Nanobody variants against a DUF3006 domain-containing protein

A tryptophan on a target loop anchored the modelled site, surrounded by side chains from the nanobody's framework and CDRs. The target was a DUF3006 domain-containing protein from Eubacteriales. All structures and binding changes were computed, not measured.

Target sequence: MLLDKRLGVIEAVDGDVYYVKFWELSIPAKLSKVFNKDSVRPKVGDDVLFLWRKDGISEITSVCKNMLEE

Starting nanobody: QVQLQESGGGLVQAGGSLRLSCAASGFTFLDYDMGWYRQAPGKEREFVAAILDNGNAMYADSVKGRFTISRDNAKNTVYLQMNSLKPEDTAVYYCAAKHPRRPTRAKYWGQGTQVTVSS

Folding the sequences together gives this model.
């Protein structure tokens, strides 16, 4: 399936809803079912890969560790 | 070398329309999300619209229903159709390119084109 993953930055967390900054918009997102449940949960300032959904709730698929700071 | 060149700006009466173009070179256009920002005198630059590499579009609330972003991948060009223009739309409009999986600071910018809407 075509994947529309995008890089964004966590700017706020409210319970199970994460607000991802993307193109200066604040996108509400939840952890995807494919998010590794043994991973540390995203926190403010983290880069994440997420699936932006125009007509639904966006989904965070992973936290990007250090490899994207270059 | 990356270049983004905007065109299509000008002077227009309120209620009128303009179509901006941004011709891109120096990168693989198909792989980039493209966007438009604007900056009015004395104000911070603000987001207007973006079109993702898959064709899905995002808009600031202030322009929804009046502006349409589109892209022509064969011409490496992104467009902003601006309808029902208002004096508050007066600004320099900037084209931007952003790789969807790289940090925001890797964004490329055009030189800008002036749009002036008179009442």
């Amino acid at each position: 399936m075509l994947l529309d993953k995008r890089l964004g930055v966590i700017e706020a967390v409210d319970g199970d809803v994460y607000y991802v900054k993307f193109w200066e918009l604040s996108i509400p997102a939840k952890l995807s079912k494919v998010f590794n449940k043994d991973s540390v949960r995203p926190k403010v300032g983290d880069d994440v890969l997420f699936l932006w959904r125009k007509d639904g709730i966006s989904e965070i698929t992973s936290v990007c560790k250090n490899m994207l700071e270059e | 070398q990356v270049q983004l060149q905007e065109s299509g700006g000008g002077l227009v009466q309120a209620g009128g329309s303009l179509r901006l173009s941004c011709a891109a070179s120096g990168f693989t256009f198909l792989d980039y999300d493209m966007g438009w920002y604007r900056q009015a005198p004395g104000k911070e630059r603000e987001f207007v619209a973006a079109i993702l590499d898959n064709g899905n579009a995002m808009y600031a609330d202030s322009v929804k229903g009046r502006f349409t972003i589109s892209r022509d991948n064969a011409k490496n060009t992104v467009y902003l159709q601006m309808n029902s223009l208002k004096p508050e739309d007066t600004a320099v409009y900037y084209c931007a390119a952003k790789h969807p999986r790289r940090p925001t600071r890797a964004k490329y910018w055009g030189q800008g084109t002036q749009v002036t809407v008179s009442s």

Numbering ran sequentially along each chain, not by an antibody scheme. Besides that tryptophan, Trp23, the target offered a hydrophobic patch (Phe22, Leu25, Trp52) and a largely charged stretch from Asp4 to Leu7. Each variant was made from the best nanobody so far, the incumbent.

1. Gly35Arg and Arg102Met replaced a CDR1 glycine that grazed target Trp23 and a CDR3 arginine that grazed target Leu7. This variant was predicted to bind worse and was dropped. It could not be placed reliably on the target. Arginine may have crowded Trp23, but the mutations were not separated.

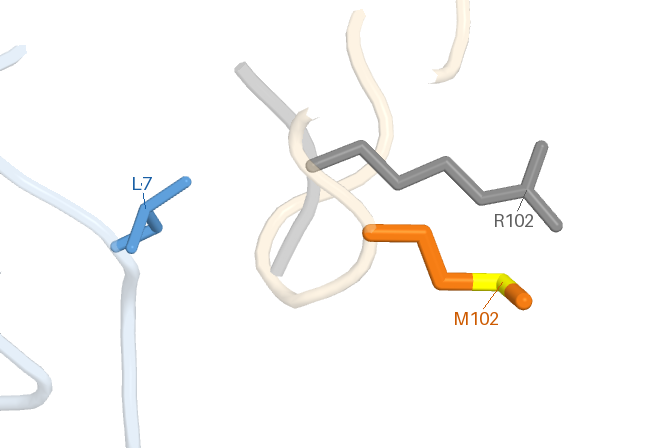
Arg102Met overlaid on the earlier pose near target Leu7, with the old side chain gray, the new one orange and target residues blue. Throughout, dashed lines are the polar contacts of just the one model drawn; the text counts only contacts that most of the models share.

2. Arg101Leu and Pro103Gly both altered CDR3. Arg101 had hydrogen-bonded to the backbone of target Lys5 while lying near target Arg6, and Pro103 had rested on target Leu7. As a result of the pair, predicted affinity increased, making this the incumbent. Leu101 lightly touched target Lys5, Leu7 and Leu49, and Gly103 brushed Leu7 and Met67. Binder Thr104 gained packing on target Leu7 and Gly8, as did binder Met58 on Trp23. Relief of charge repulsion or a more flexible loop may have helped.

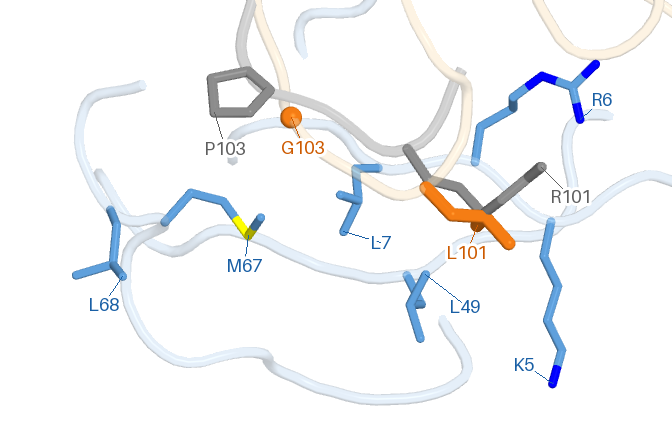
Arg101Leu and Pro103Gly with target Lys5, Arg6, Leu7, Leu49 and Met67.

3. Leu101Phe enlarged the leucine that skimmed target Lys5, Leu7 and Leu49. The computed binding verdict was neutral, so leucine stayed. The ring made only glancing contact with target Leu7, Leu49 and Met67, suggesting that the extra bulk found no pocket to fill.

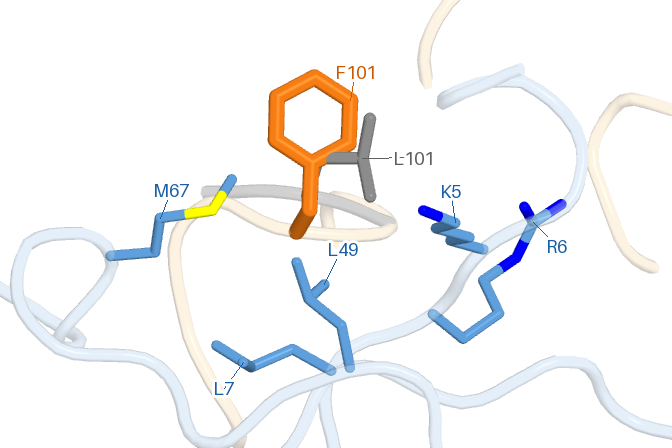
Leu101Phe with target Lys5, Leu7, Leu49 and Met67.

4. Met58Leu changed a CDR2 residue lying against target Phe22, Trp23, Leu25 and Trp52. In comparison to the incumbent, the variant showed a gain in predicted affinity and was carried forward. Leucine kept the same partners. Its branched, less flexible side chain may have fitted the hydrophobic patch at a lower entropic cost.

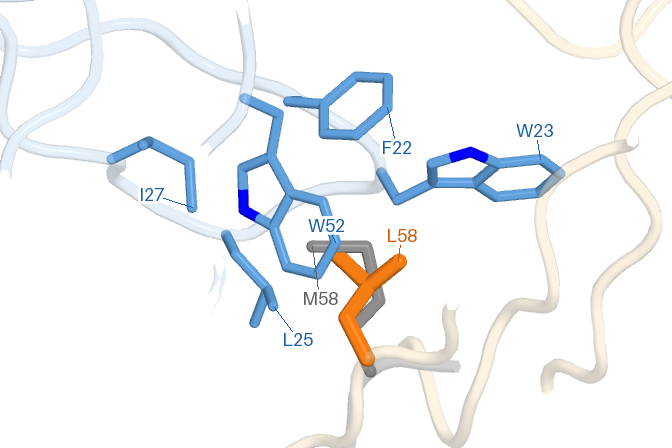
Met58Leu with target Phe22, Trp23, Leu25 and Trp52.

5. Ala50Val and Arg102Val replaced a CDR2 alanine packed against target Trp23 and the arginine at the edge of target Leu7. Placed in the incumbent, they shifted predicted binding very unfavorably. Each valine kept the old contact, but Trp23 lost binder Leu58 and met binder Ala106 instead. Branching at position 50 may have displaced the indole, although that mutation was not tested alone.

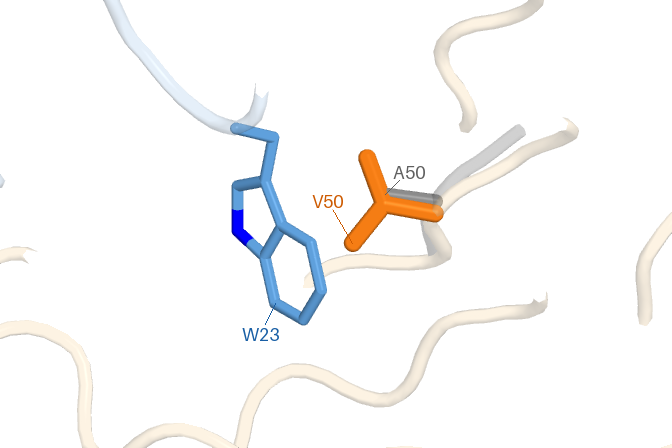
Ala50Val with target Trp23.

6. Ala50Trp changed only the alanine against target Trp23. The variant was predicted to bind far worse, and Ala50 stayed. No dependable pose emerged, consistent with there being little room for more than a methyl group here.

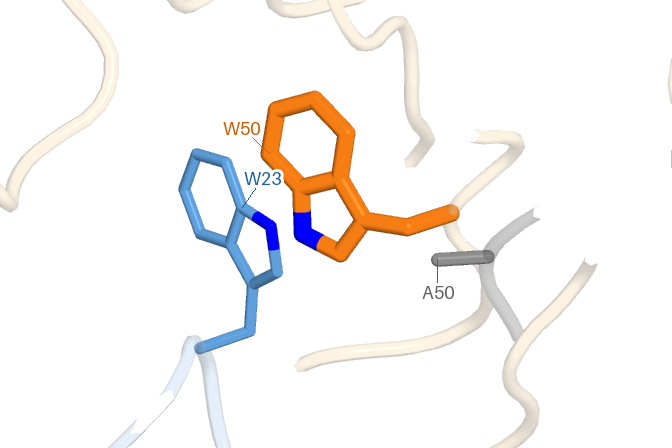
Ala50Trp with target Trp23.

7. Asn54Ser shortened a CDR2 residue that by then only brushed target Asp4 and Arg6. With this mutation, computed affinity rose, and the variant became the incumbent. Ser54 hydrogen-bonded to Asp4, its short hydroxyl side chain apparently well placed for the carboxylate. That probably outweighed the new proximity of binder Asp53 to the like-charged Asp4.

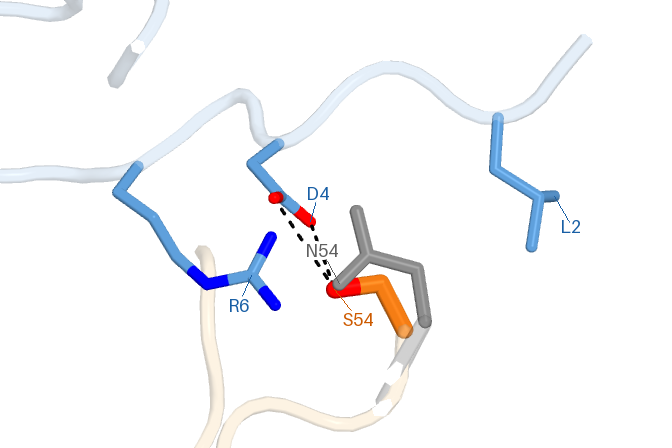
Asn54Ser with target Leu2, Asp4 and Arg6.

8. Arg105Ser removed a CDR3 charge that had no lasting target contact. The verdict on predicted binding was neutral, and Arg105 was retained. Serine found no steady partner either, suggesting that the position lay outside the working interface.

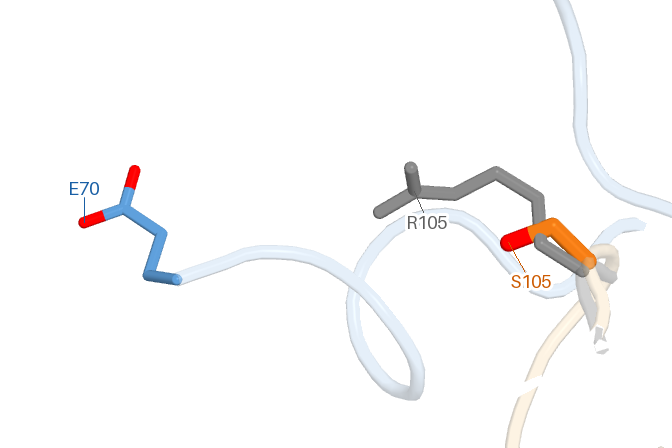
Arg105Ser with target Glu70.

9. Ser54Lys and Asn56Gly replaced CDR2 residues that both hydrogen-bonded to target Asp4, with Asn56 also leaning on target Trp52. Compared with the incumbent, the variant lost predicted affinity. Binder Lys54 merely grazed target Leu3 and Asp4, Gly56 scarcely reached Trp52, and binder Leu52 came off Asp4. A nearby positive charge seemingly could not replace the lost hydrogen bonds and packing.

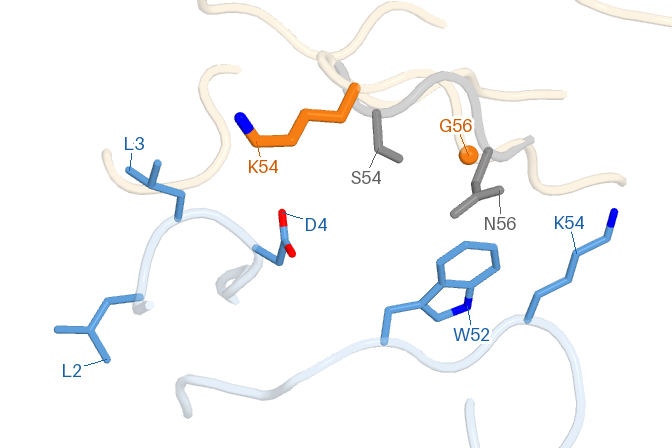
Ser54Lys and Asn56Gly with target Leu3, Asp4 and Trp52.

10. Pro100Trp and Arg102Ile were made together in CDR3. Pro100 had packed against target Arg6 and shared a backbone hydrogen bond with Leu7, while Arg102 had skimmed target Leu7, Glu69 and Glu70. In the incumbent, the pair shifted modelled binding unfavorably. Trp100 still met Arg6 and Ile102 brushed Leu7, but the backbone bond disappeared, and binder Leu101 and Thr104 lost packing on target Lys5 and Gly8, respectively. Proline's rigidity may have aligned the loop with the target strand, though neither mutation was isolated.

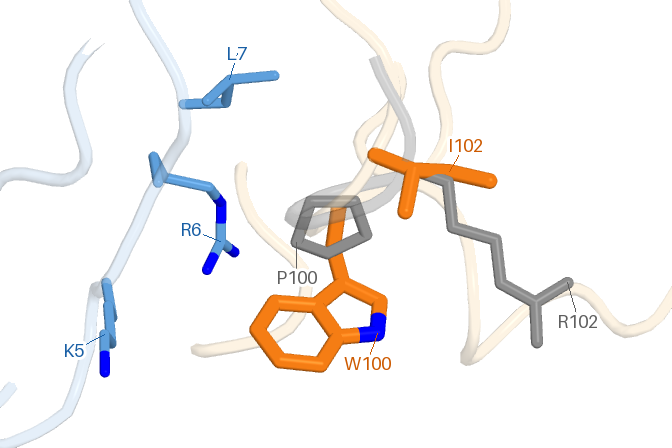
Pro100Trp and Arg102Ile with target Lys5, Arg6 and Leu7.

11. Asp33Trp replaced the CDR1 aspartate that formed a salt bridge with target Arg6 and lay against Trp23. This variant was expected to bind far worse. It had no convincing bound arrangement, plausibly because it both removed a charge pair and forced bulk against Trp23.

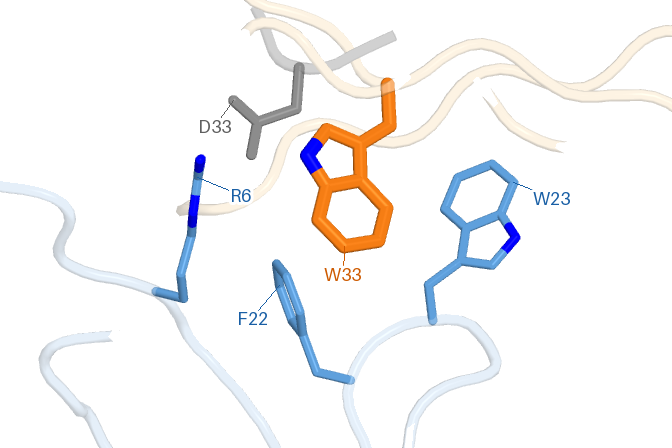
Asp33Trp with target Arg6, Phe22 and Trp23.

12. Ser54Gln and Leu58Tyr changed the serine bonded to target Asp4 and the leucine seated on target Phe22, Leu25 and Trp52. As a result, predicted affinity fell sharply. The pose was too uncertain to read contacts from. Glutamine may have overreached Asp4, or tyrosine may have been too large and polar for the patch.

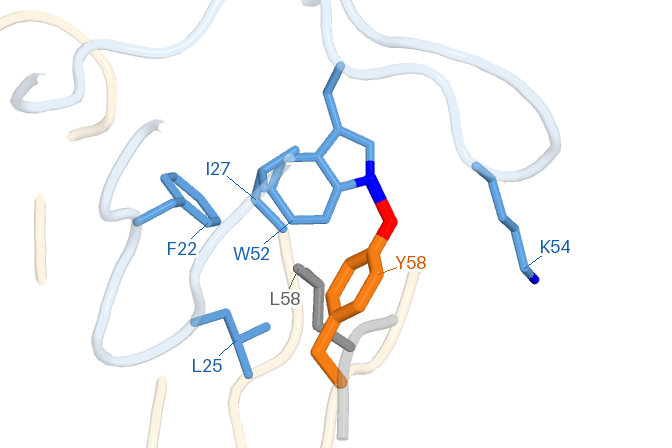
Leu58Tyr with target Phe22, Leu25, Ile27 and Trp52.

13. Ala57Tyr enlarged a CDR2 residue in faint contact with target Trp52. The modelled binding verdict was neutral, so alanine remained. Tyrosine packed against target Lys54, but contact with a flexible loop lysine probably offered little.

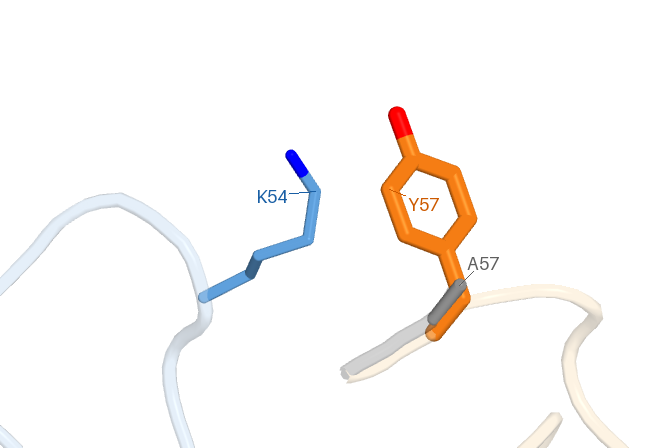
Ala57Tyr with target Lys54.

14. Lys98Phe replaced a CDR3 lysine lying against target Trp23. Relative to the incumbent, the variant showed a large loss of predicted affinity. Phe98 still met Trp23, but binder Tyr37 lost its packing on target Glu24, and binder Thr104 on target Leu7 and Gly8. The rigid ring may have unseated the neighboring interface, whereas lysine could bend around the indole and perhaps add a cation–π attraction.

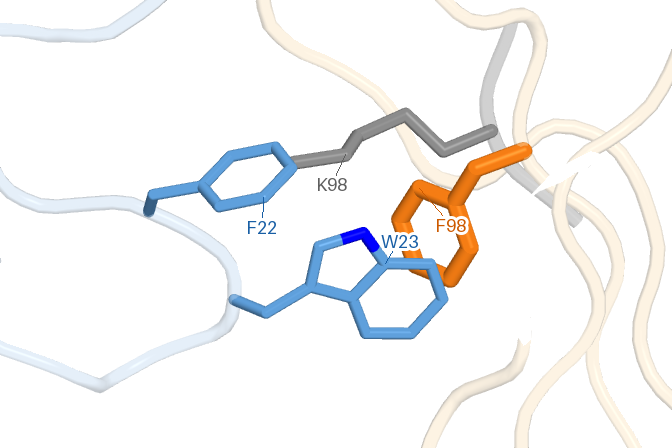
Lys98Phe with target Phe22 and Trp23.

15. Asp53Leu and Arg105His replaced a CDR2 aspartate, salt-bridged to target Arg6 but close to Asp4, and the unengaged CDR3 arginine. Placed in the incumbent, they left predicted binding about where it was and were not kept. Leu53 only grazed Arg6, His105 rested on target Glu70, and binder Asp33 lost its packing on Trp23. Losing both an attraction and a repulsion at position 53 may have evened out.

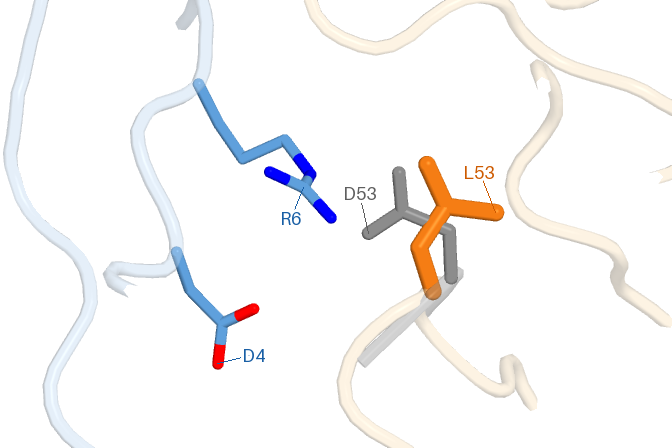
Asp53Leu with target Asp4 and Arg6.

16. Arg105His was then made alone, at a position lacking a steady partner. The variant was predicted to bind about the same and was set aside. Histidine just reached target Glu70, while binder Tyr37 slipped off target Glu24. This suggested that Asp53Leu had also been roughly neutral.

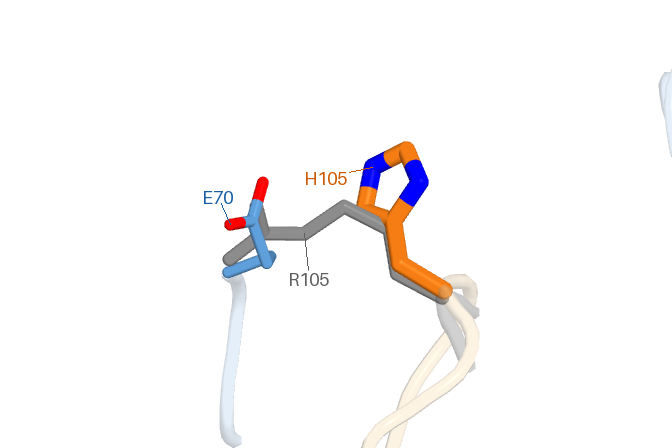
Arg105His with target Glu70.

17. Arg105Asn put a small amide in place of the same uninvolved arginine. With this mutation, computed affinity held, and the incumbent stood. Asparagine formed no lasting contact, again pointing to a tolerant, peripheral position.

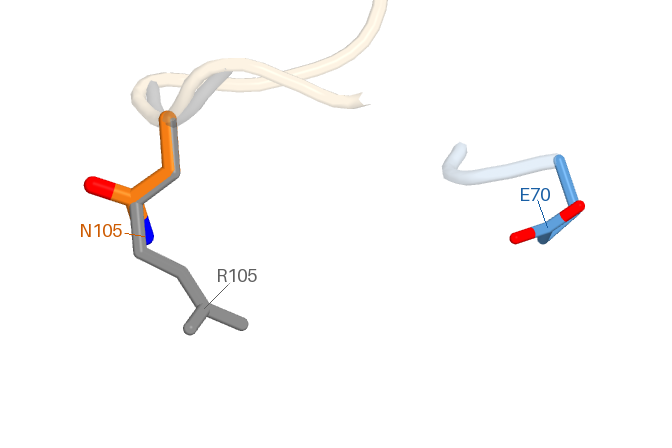
Arg105Asn with target Glu70.

18. Leu101Ile moved the branch point of a side chain that now rested on target Lys5. The verdict on predicted binding was neutral, and leucine was kept. Isoleucine packed against target Leu49 instead, apparently an even trade.

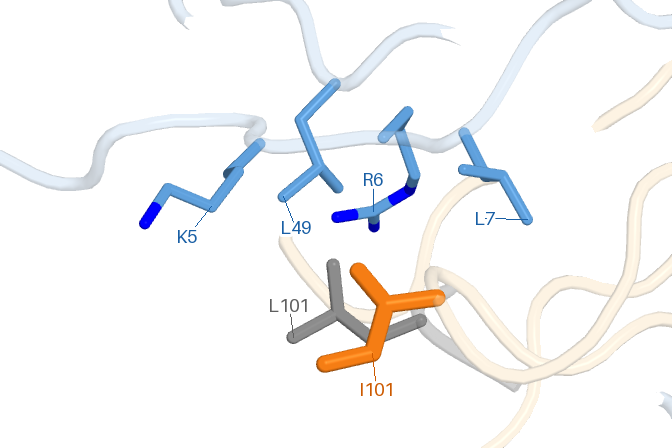
Leu101Ile with target Lys5, Arg6, Leu7 and Leu49.

19. Gly35Phe added a ring where glycine had lightly touched target Trp23. In comparison to the incumbent, the variant showed a steep loss of predicted affinity. No reliable pose was found. As with the variant containing Gly35Arg, the likeliest explanation was that a large side chain occupied space Trp23 needed.

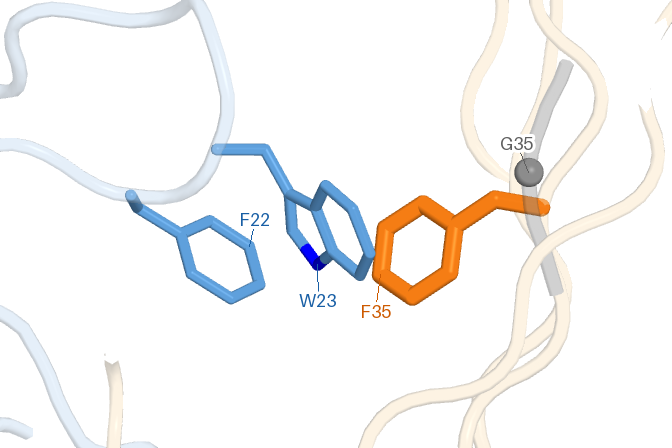
Gly35Phe with target Phe22 and Trp23.

The best design overall was variant 7, carrying Asn54Ser, Met58Leu, Arg101Leu and Pro103Gly. It was predicted to bind far better than the start, with moderate confidence in the modelled interface.

Final nanobody: QVQLQESGGGLVQAGGSLRLSCAASGFTFLDYDMGWYRQAPGKEREFVAAILDSGNALYADSVKGRFTISRDNAKNTVYLQMNSLKPEDTAVYYCAAKHPLRGTRAKYWGQGTQVTVSS

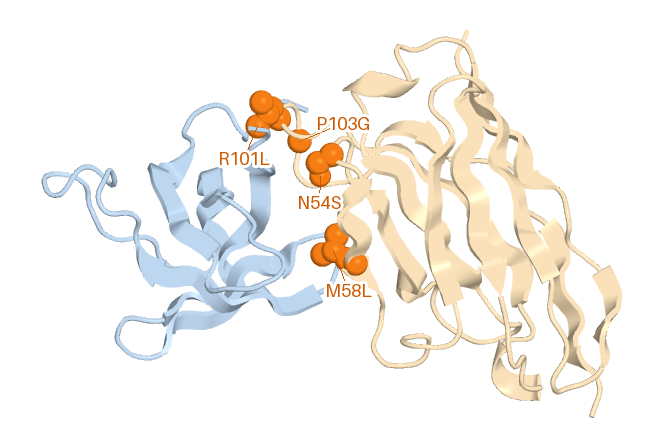
The final complex, with the target pale blue, the binder pale orange and side chains that differ from the start as orange spheres.

The predictions favored a binder that left room for target Trp23, with small Gly35 and Ala50 and a lining of Asp33, Tyr37, Phe47 and flexible Lys98. On the hydrophobic patch they preferred leucine at binder position 58, alongside Leu52. Along the charged stretch they favored Asp33 paired with target Arg6, and short hydrogen-bond donors, Ser54 and Asn56, facing target Asp4. In CDR3 they favored Pro100, with its backbone bond to target Leu7, and a hydrophobic residue at 101 combined with Gly103.

Binder positions 53, 57 and 105 tolerated the mutations tried, without predicted gain. The changes to avoid, judging partly from paired mutations, were added bulk at 33, 35 or 50, an aromatic ring at 58, 98 or 100, and long side chains at 54.